Student: The target is a bacterial head decoration protein: MVKIINLTPHPVIVLRDDPTGSIVGVTGVGSVVEKGKFALVATIAPAGPVARAAQLDKPAGEVGINGYPVPLIMSSYGEPNDLPAPKDGTLYVVSILTAQAAKAAGRITSDLLVTSDPVRDAAGKIVGCRKFAIV

The starting nanobody, numbered sequentially along its chain, is: QVQLVESGGGLVQAGGSLRLSCAASGIIFSYYDMAWYRQDPGKQRALVARILVDGITVYDDSVKGRFTISRDNAKNTVHLQMNSLKPEDTAVYYCNAESIDGIDEYWGQGTQVTVSS

Modelled complex:
Amino acid sequence: MVKIINLTPHPVIVLRDDPTGSIVGVTGVGSVVEKGKFALVATIAPAGPVARAAQLDKPAGEVGINGYPVPLIMSSYGEPNDLPAPKDGTLYVVSILTAQAAKAAGRITSDLLVTSDPVRDAAGKIVGCRKFAIV
Amino acid sequence: QVQLVESGGGLVQAGGSLRLSCAASGIIFSYYDMAWYRQDPGKQRALVARILVDGITVYDDSVKGRFTISRDNAKNTVHLQMNSLKPEDTAVYYCNAESIDGIDEYWGQGTQVTVSS
Repeated sequence: MVKIINLTPHPVIVLRDDPTGSIVGVTGVGSVVEKGKFALVATIAPAGPVARAAQLDKPAGEVGINGYPVPLIMSSYGEPNDLPAPKDGTLYVVSILTAQAAKAAGRITSDLLVTSDPVRDAAGKIVGCRKFAIV
Repeated sequence: QVQLVESGGGLVQAGGSLRLSCAASGIIFSYYDMAWYRQDPGKQRALVARILVDGITVYDDSVKGRFTISRDNAKNTVHLQMNSLKPEDTAVYYCNAESIDGIDEYWGQGTQVTVSS
């Protein structure tokens, strides 16, 4: 039995397509948008300290714009904080930025789930996901 | 640290135009849907316009045809072109960023738009 631990600050809402479902939303990308009905599969509550990547900014020189030097920074994310080591039988839900930072730092990421395939309301706000992805 | 800084608000006569700008720092801009919200006194913030990372736009019905949201990923900015302004458009306007996984959300401090009759 696989244990799923949500290390994000918010409940993760997992949905499935269901023509009898009470949740109305849209899926898809670009100009291909599909309206549908969905049912709740799970609400995965936050369960511990949030795993976050620290932002790192380094000076990267300047660019001249109309004769004025505008400073440049190189922005990146450092090694994630509060991300447990991989543990057999456990998967961790993290933000996509945290998962990518972990990968860049050399951590195996096969145990890190990010939400994928969002369902959006009429205002375009994400209300849940239909899939998880591994980065 | 994440910062969203709005500019371009002010006082304008009805029928006039304003262009709001929001400069984002501390985020990887291409991972965020950007939006403008408005807040009237004593009310919750309401969506005005949203632009997704893929360029899809959503507008409140009251502003369709008058307002245009756009984003410049190279400059980490989002803009709201506000044309044919009405006194009813008077509000504080907030820049909003939501990560494409829905996990992180950030707000600017707001910019006042006042439309006089």

Tutor: All structures and effects of sequence changes here are inferred from computed predictions, not measured.

Student: Would Ile100Phe strengthen the binder's grip?

Tutor: No, it is predicted to weaken it. Ile100, in the binder's CDR3 loop, only grazes target Ile126. The mutant has no reliable pose, so a poor fit for the larger ring is only a guess. The starting design remains the reference.

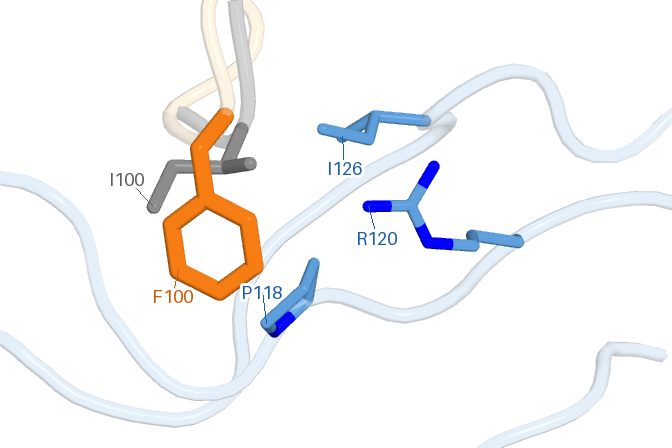
Ile100Phe near target Pro118, Arg120 and Ile126, with the old side chain gray, the new one orange and target residues blue. Only one of the repeated predictions is pictured each time, with dashes for its possible hydrogen bonds; a bond that most other predictions lack is treated as absent in the text.

Student: Give me a call on Ile56Leu + Glu105Arg: keep, cut or indifferent?

Tutor: Cut; predicted binding worsens. Ile56 in CDR2 brushes target Gly30, Ser31 and Val33, while Glu105 in CDR3 forms a salt bridge with target Lys125. Arginine could repel that lysine, but the mutant's placement is uncertain and neither replacement is isolated.

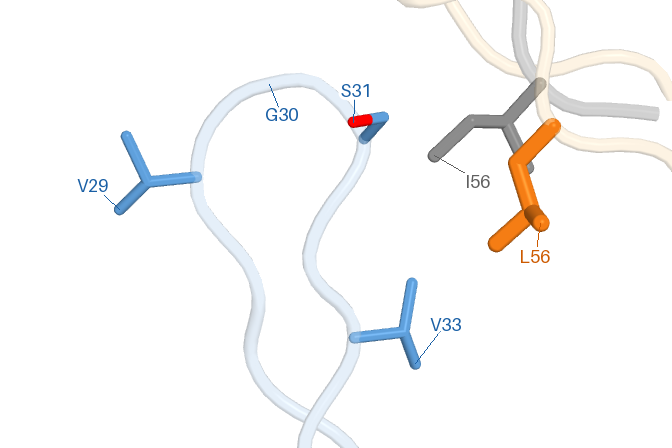
Ile56Leu beside target Gly30, Ser31 and Val33.

Student: What's the binding verdict on Asp101Glu?

Tutor: Unfavorable: weaker predicted binding. Asp101 in CDR3 hydrogen-bonds to the backbone of target Ile96, and its own backbone bonds to target Thr115. No dependable pose emerges with glutamate, whose extra carbon may upset that geometry.

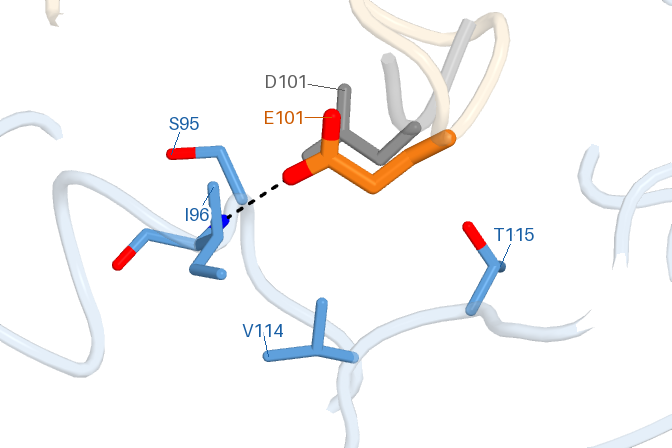
Asp101Glu with target Ser95, Ile96, Val114 and Thr115.

Student: Assume Ile103Val is introduced. Is binding predicted to drop?

Tutor: Yes, it is. Ile103 in CDR3 rests against target Thr8, Pro9 and Ser95, with a backbone hydrogen bond to His10. Valine may cover this patch less well without offering anything polar in return, though the model cannot place the mutant with confidence.

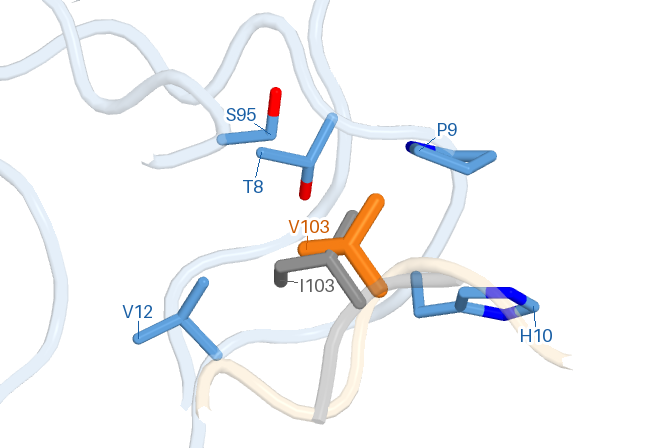
Ile103Val with target Thr8, Pro9, His10 and Ser95.

Student: Does the Ile56Lys + Val58Asn mutant bind more tightly than the reference?

Tutor: No, less tightly in the prediction. Ile56 makes only glancing contact, but Val58, also in CDR2, lies against target Ala123. Polar asparagine may suit that nonpolar spot poorly, though two replacements and an uncertain pose leave the cause open.

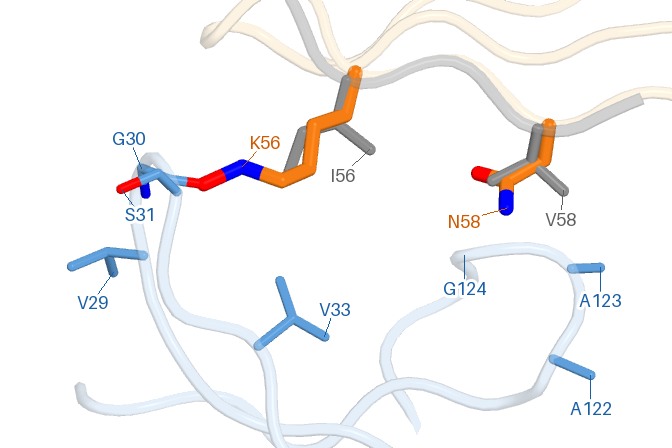
Ile56Lys + Val58Asn near target Gly30, Val33 and Ala123.

Student: Does Ile27Val + Ser99Ile leave binding unchanged?

Tutor: No, predicted binding goes up, and this mutant becomes the reference. In CDR1, Ile27 skims target Gln55 and Tyr77, whereas valine makes no lasting contact. In CDR3, Ser99 hardly reaches target Ile126, but isoleucine settles against Ile96 and Leu97 on a target helix. That hydrophobic contact is a plausible cause, although the replacements come together.

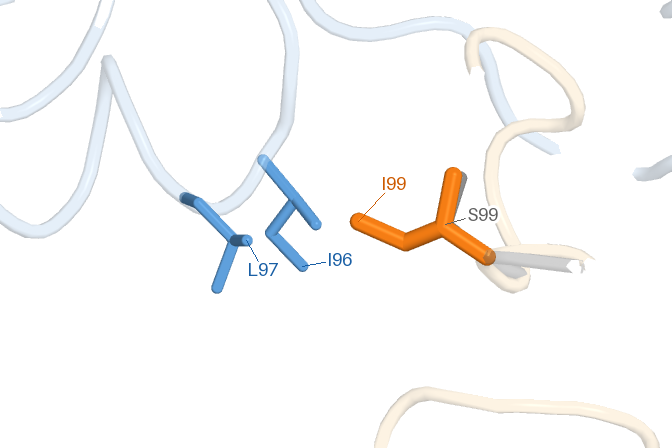
Ser99Ile beside target Ile96 and Leu97.

Student: Would Val58Phe strengthen the grip?

Tutor: Yes, it is predicted to, giving a new reference. Valine touches target Ala123, while phenylalanine spans Ala123 and Gly124. Those small loop residues probably leave room for a flat ring to lie close to their backbone.

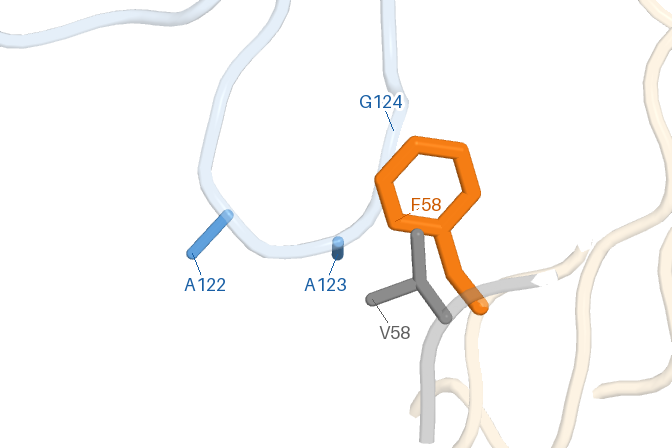
Val58Phe beside target Ala122, Ala123 and Gly124.

Student: Keep, cut or indifferent on Ile28Thr + Asp101Glu?

Tutor: Cut; modelled binding worsens. Ile28 in CDR1 leans on target Tyr77, but threonine merely grazes Gln55. Glu101 touches target Ile96 and Val114, yet lacks both of the aspartate's hydrogen bonds and its Ser95 contact. Smaller shifts occur elsewhere, and either replacement could contribute to the loss.

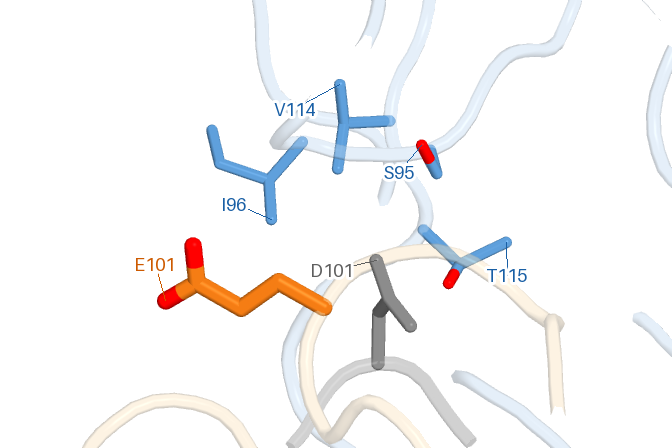
Asp101Glu among target Ser95, Ile96, Val114 and Thr115.

Student: What's the verdict on Asp101Glu alone in this reference?

Tutor: Strongly unfavorable: predicted binding is far weaker. Glutamate keeps the bond to target Ile96 and touches Ser95, Val114 and Thr115, but the backbone bond to Thr115 disappears. Binder Ile99 also leaves target Ile96, although binder Tyr31 gains a hydrogen bond to target Gln100. The site seems to need aspartate's shorter reach more than extra contact.

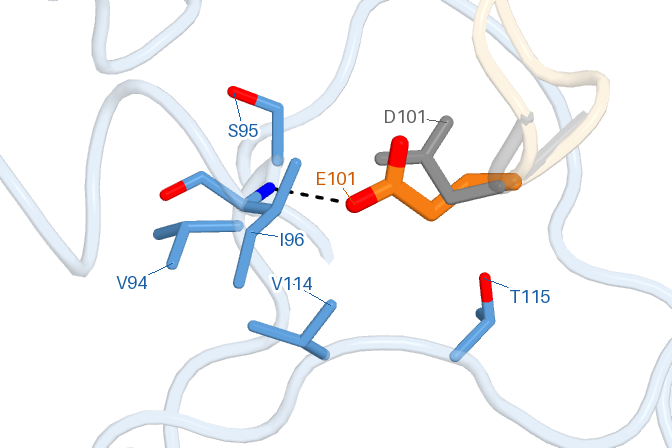
Asp101Glu with target Val94, Ser95, Ile96, Val114 and Thr115.

Student: Suppose we introduce Gly26Val + Ile103Thr. Is binding predicted to drop?

Tutor: No, it is predicted to stay about level, so the reference stands. Gly26 in CDR1 brushes target Gln55 and Ser75, and valine holds no steady contact. Thr103 keeps target Thr8 and Ser95 but gives up Pro9 and the His10 bond. Binder Ile28 also loses target Tyr77, and binder Ile99 loses Ile96. These losses don't explain the level result.

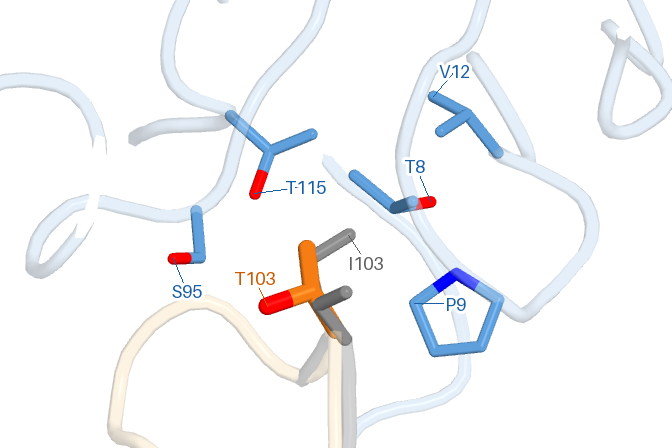
Ile103Thr near target Thr8, Pro9, Ser95 and Thr115.

Student: Does the Phe58Tyr mutant bind more tightly than the reference?

Tutor: No, less tightly, by the prediction. Both rings cover target Ala123 and Gly124, so the contacts don't account for it. Perhaps the hydroxyl sheds water without finding a partner.

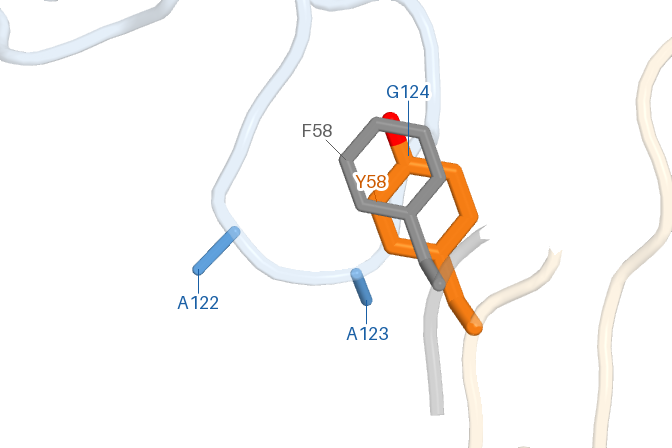
Phe58Tyr beside target Ala122, Ala123 and Gly124.

Student: Does Glu98Asp + Ile103Gly leave binding unchanged?

Tutor: No, computed binding falls sharply. At position 98 in CDR3, aspartate preserves the salt bridge to target Lys125. Gly103 keeps the backbone bond to target His10 but has no side chain to meet Thr8, Pro9 and Ser95. That gap and a floppier loop are the likelier causes, though Asp98 isn't cleared.

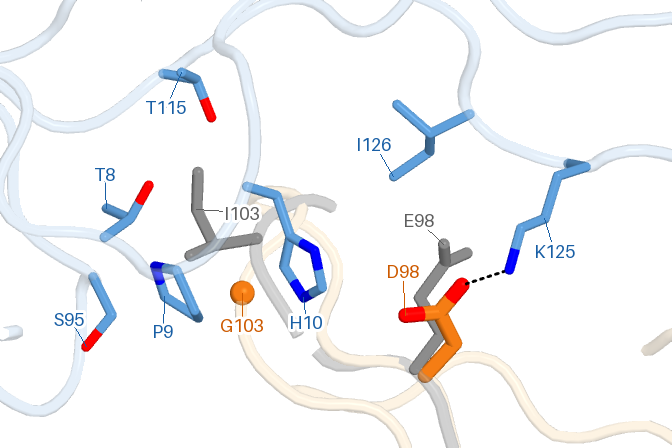
Glu98Asp + Ile103Gly with target Thr8, Pro9, His10, Ser95 and Lys125.

Student: Would Ile56Val + Gly102Ser strengthen the grip?

Tutor: No, the predicted grip weakens. In this reference Ile56 rests on target Gly30 and Val33, and valine reaches only Gly30. Ser102 in CDR3 meets target Ile126 more fully than glycine does, while binder Tyr31 loses target Ile96. The loop may need glycine's backbone freedom, but the replacements can't be separated.

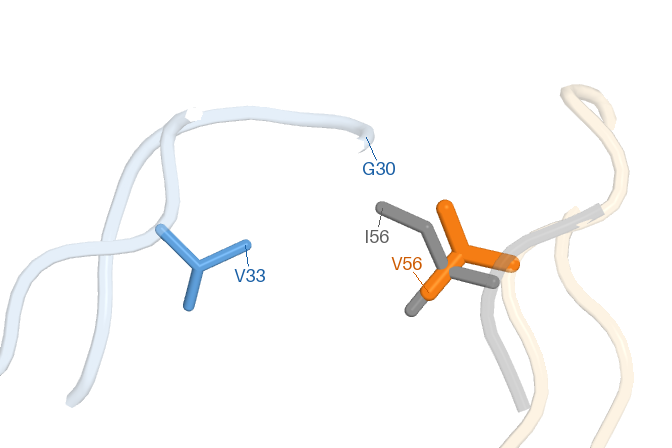
Ile56Val beside target Gly30 and Val33.

Student: Your call on Ile56Lys by itself?

Tutor: Indifferent; predicted binding is about flat, and the reference stays. Lysine gives up target Gly30 and Val33 without finding a stable partner, which suggests those contacts matter little.

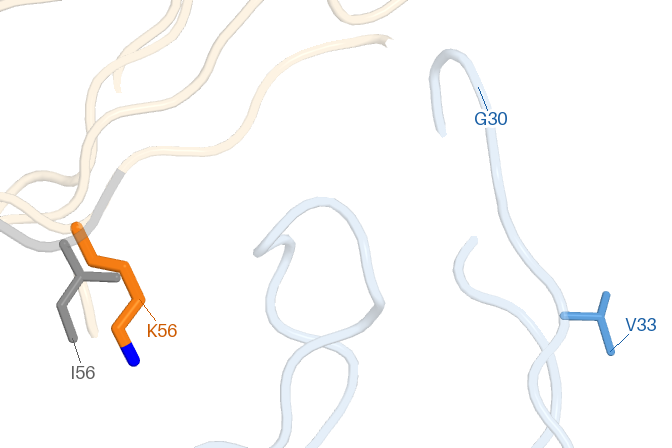
Ile56Lys near target Gly30 and Val33.

Student: What's the verdict on Ile56Lys + Ile103Thr?

Tutor: Very favorable: predicted binding is far stronger, and both replacements enter the reference. Lys56 only grazes target Val33. Thr103 keeps target Thr8 and trades Pro9, His10 and Ser95 for Thr115, a setting that may suit a small polar side chain. Binder Ile28 gains contacts with target Gln55 and Asp57, including a backbone hydrogen bond to Gln55. Meanwhile binder Ile99 loses target Ile96, Asp101 loses Ser95, and Glu105 loses its bridge to Lys125.

The binder appears to settle differently. Since Lys56 alone is neutral, Thr103 matters here, but it may depend on the lysine, as it brings no gain alongside Val26.

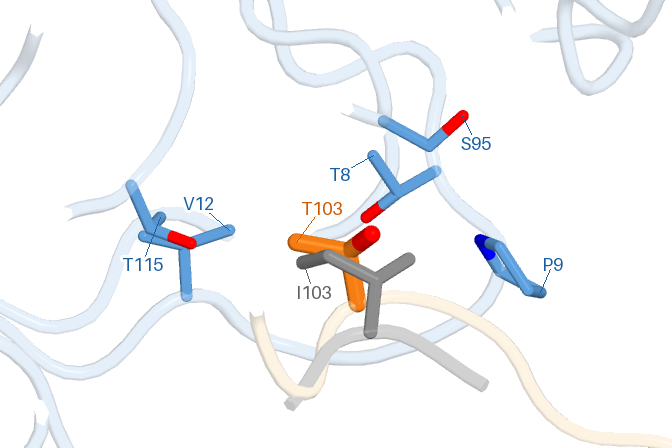
Ile103Thr among target Thr8, Pro9, Ser95 and Thr115.

Student: Assume Asp104Phe + Glu105Ser is introduced. Is binding predicted to drop?

Tutor: Yes, steeply. Asp104 in CDR3 touches target Pro9 and forms a salt bridge with Arg52. Phenylalanine contacts Pro9, Val50, Arg52 and Ser95 but cannot pair charges. Ser105 loses the glutamate's contact with target His10, and binder Ile28 lets go of target Gln55 and Asp57, though binder Gly26 now bonds to Gln55. The broken bridge is a plausible cause, but isn't isolated.

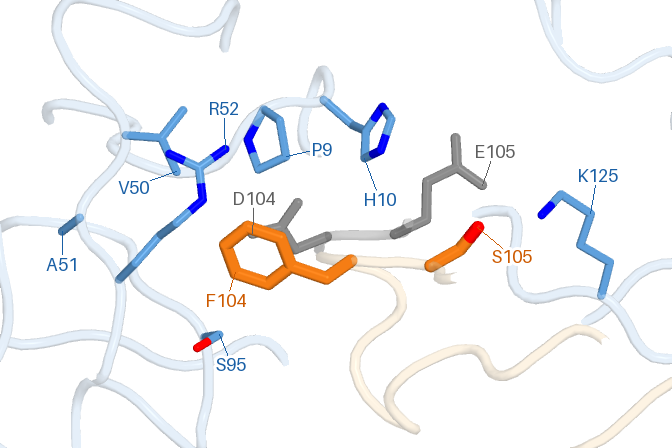
Asp104Phe + Glu105Ser near target Pro9, His10, Val50, Arg52 and Ser95.

Student: Does the Tyr106Gln mutant bind more tightly than the reference?

Tutor: No, it is predicted to bind far less tightly. Tyr106 in CDR3 hydrogen-bonds to target Arg52, whereas glutamine finds no lasting partner. Binder Ile28 and Tyr32 lose their bonds to target Gln55, and Ile28 leaves Asp57. Binder Ile99 regains target Ile96 and Glu105 regains Lys125, evidently without compensating. The long, rigid tyrosine may help hold CDR1 in position.

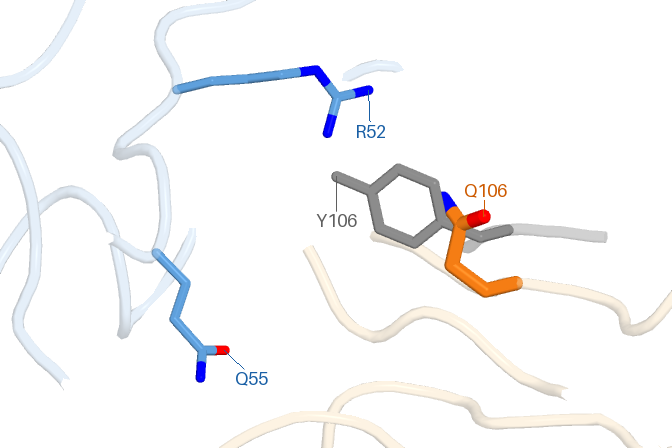
Tyr106Gln near target Arg52 and Gln55.

Student: Which design comes out best overall?

Tutor: The one carrying Ile27Val + Ile56Lys + Val58Phe + Ser99Ile + Ile103Thr, with a confidently modelled interface and far better predicted binding than the start: QVQLVESGGGLVQAGGSLRLSCAASGVIFSYYDMAWYRQDPGKQRALVARILVDGKTFYDDSVKGRFTISRDNAKNTVHLQMNSLKPEDTAVYYCNAEIIDGTDEYWGQGTQVTVSS

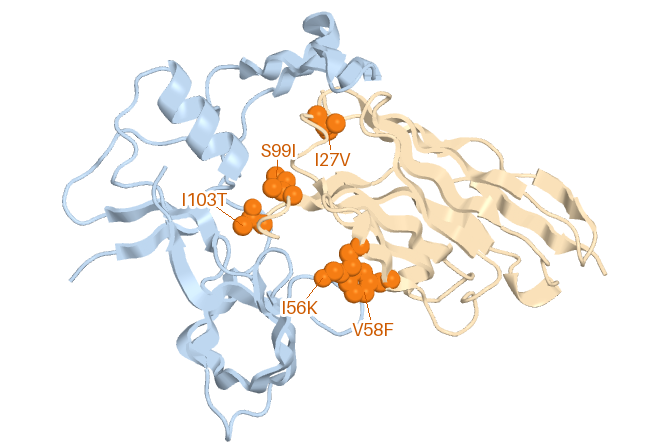
The final complex, with the target pale blue, the binder pale orange and side chains that differ from the start as orange spheres.

Student: So what does this target want from a binder?

Tutor: The predictions favor a CDR3 with well-placed polar groups: short Asp101 bonding to target Ile96 and Thr115, and Asp104 and Tyr106 engaging target Arg52. They favor Thr103 against target Thr8 and Thr115, at least together with Lys56.

Hydrophobic side chains appear to suit binder position 99, against target Leu97, and position 58, where phenylalanine covers target Ala123 and Gly124. In CDR1, Ile28 and Tyr32 hold target Gln55. Binder Asp33 and Glu98 pair with target Arg120 and Lys125, though their importance is not tested in isolation.

The predictions disfavor glutamate at 101, phenylalanine at 100, tyrosine at 58, valine at 103 and glutamine at 106. Paired replacements also argue, less firmly, against glycine at 103 and against removing the acids at 104 and 105. Above all, avoid trading a well-placed hydrogen bond or salt bridge merely for more contact.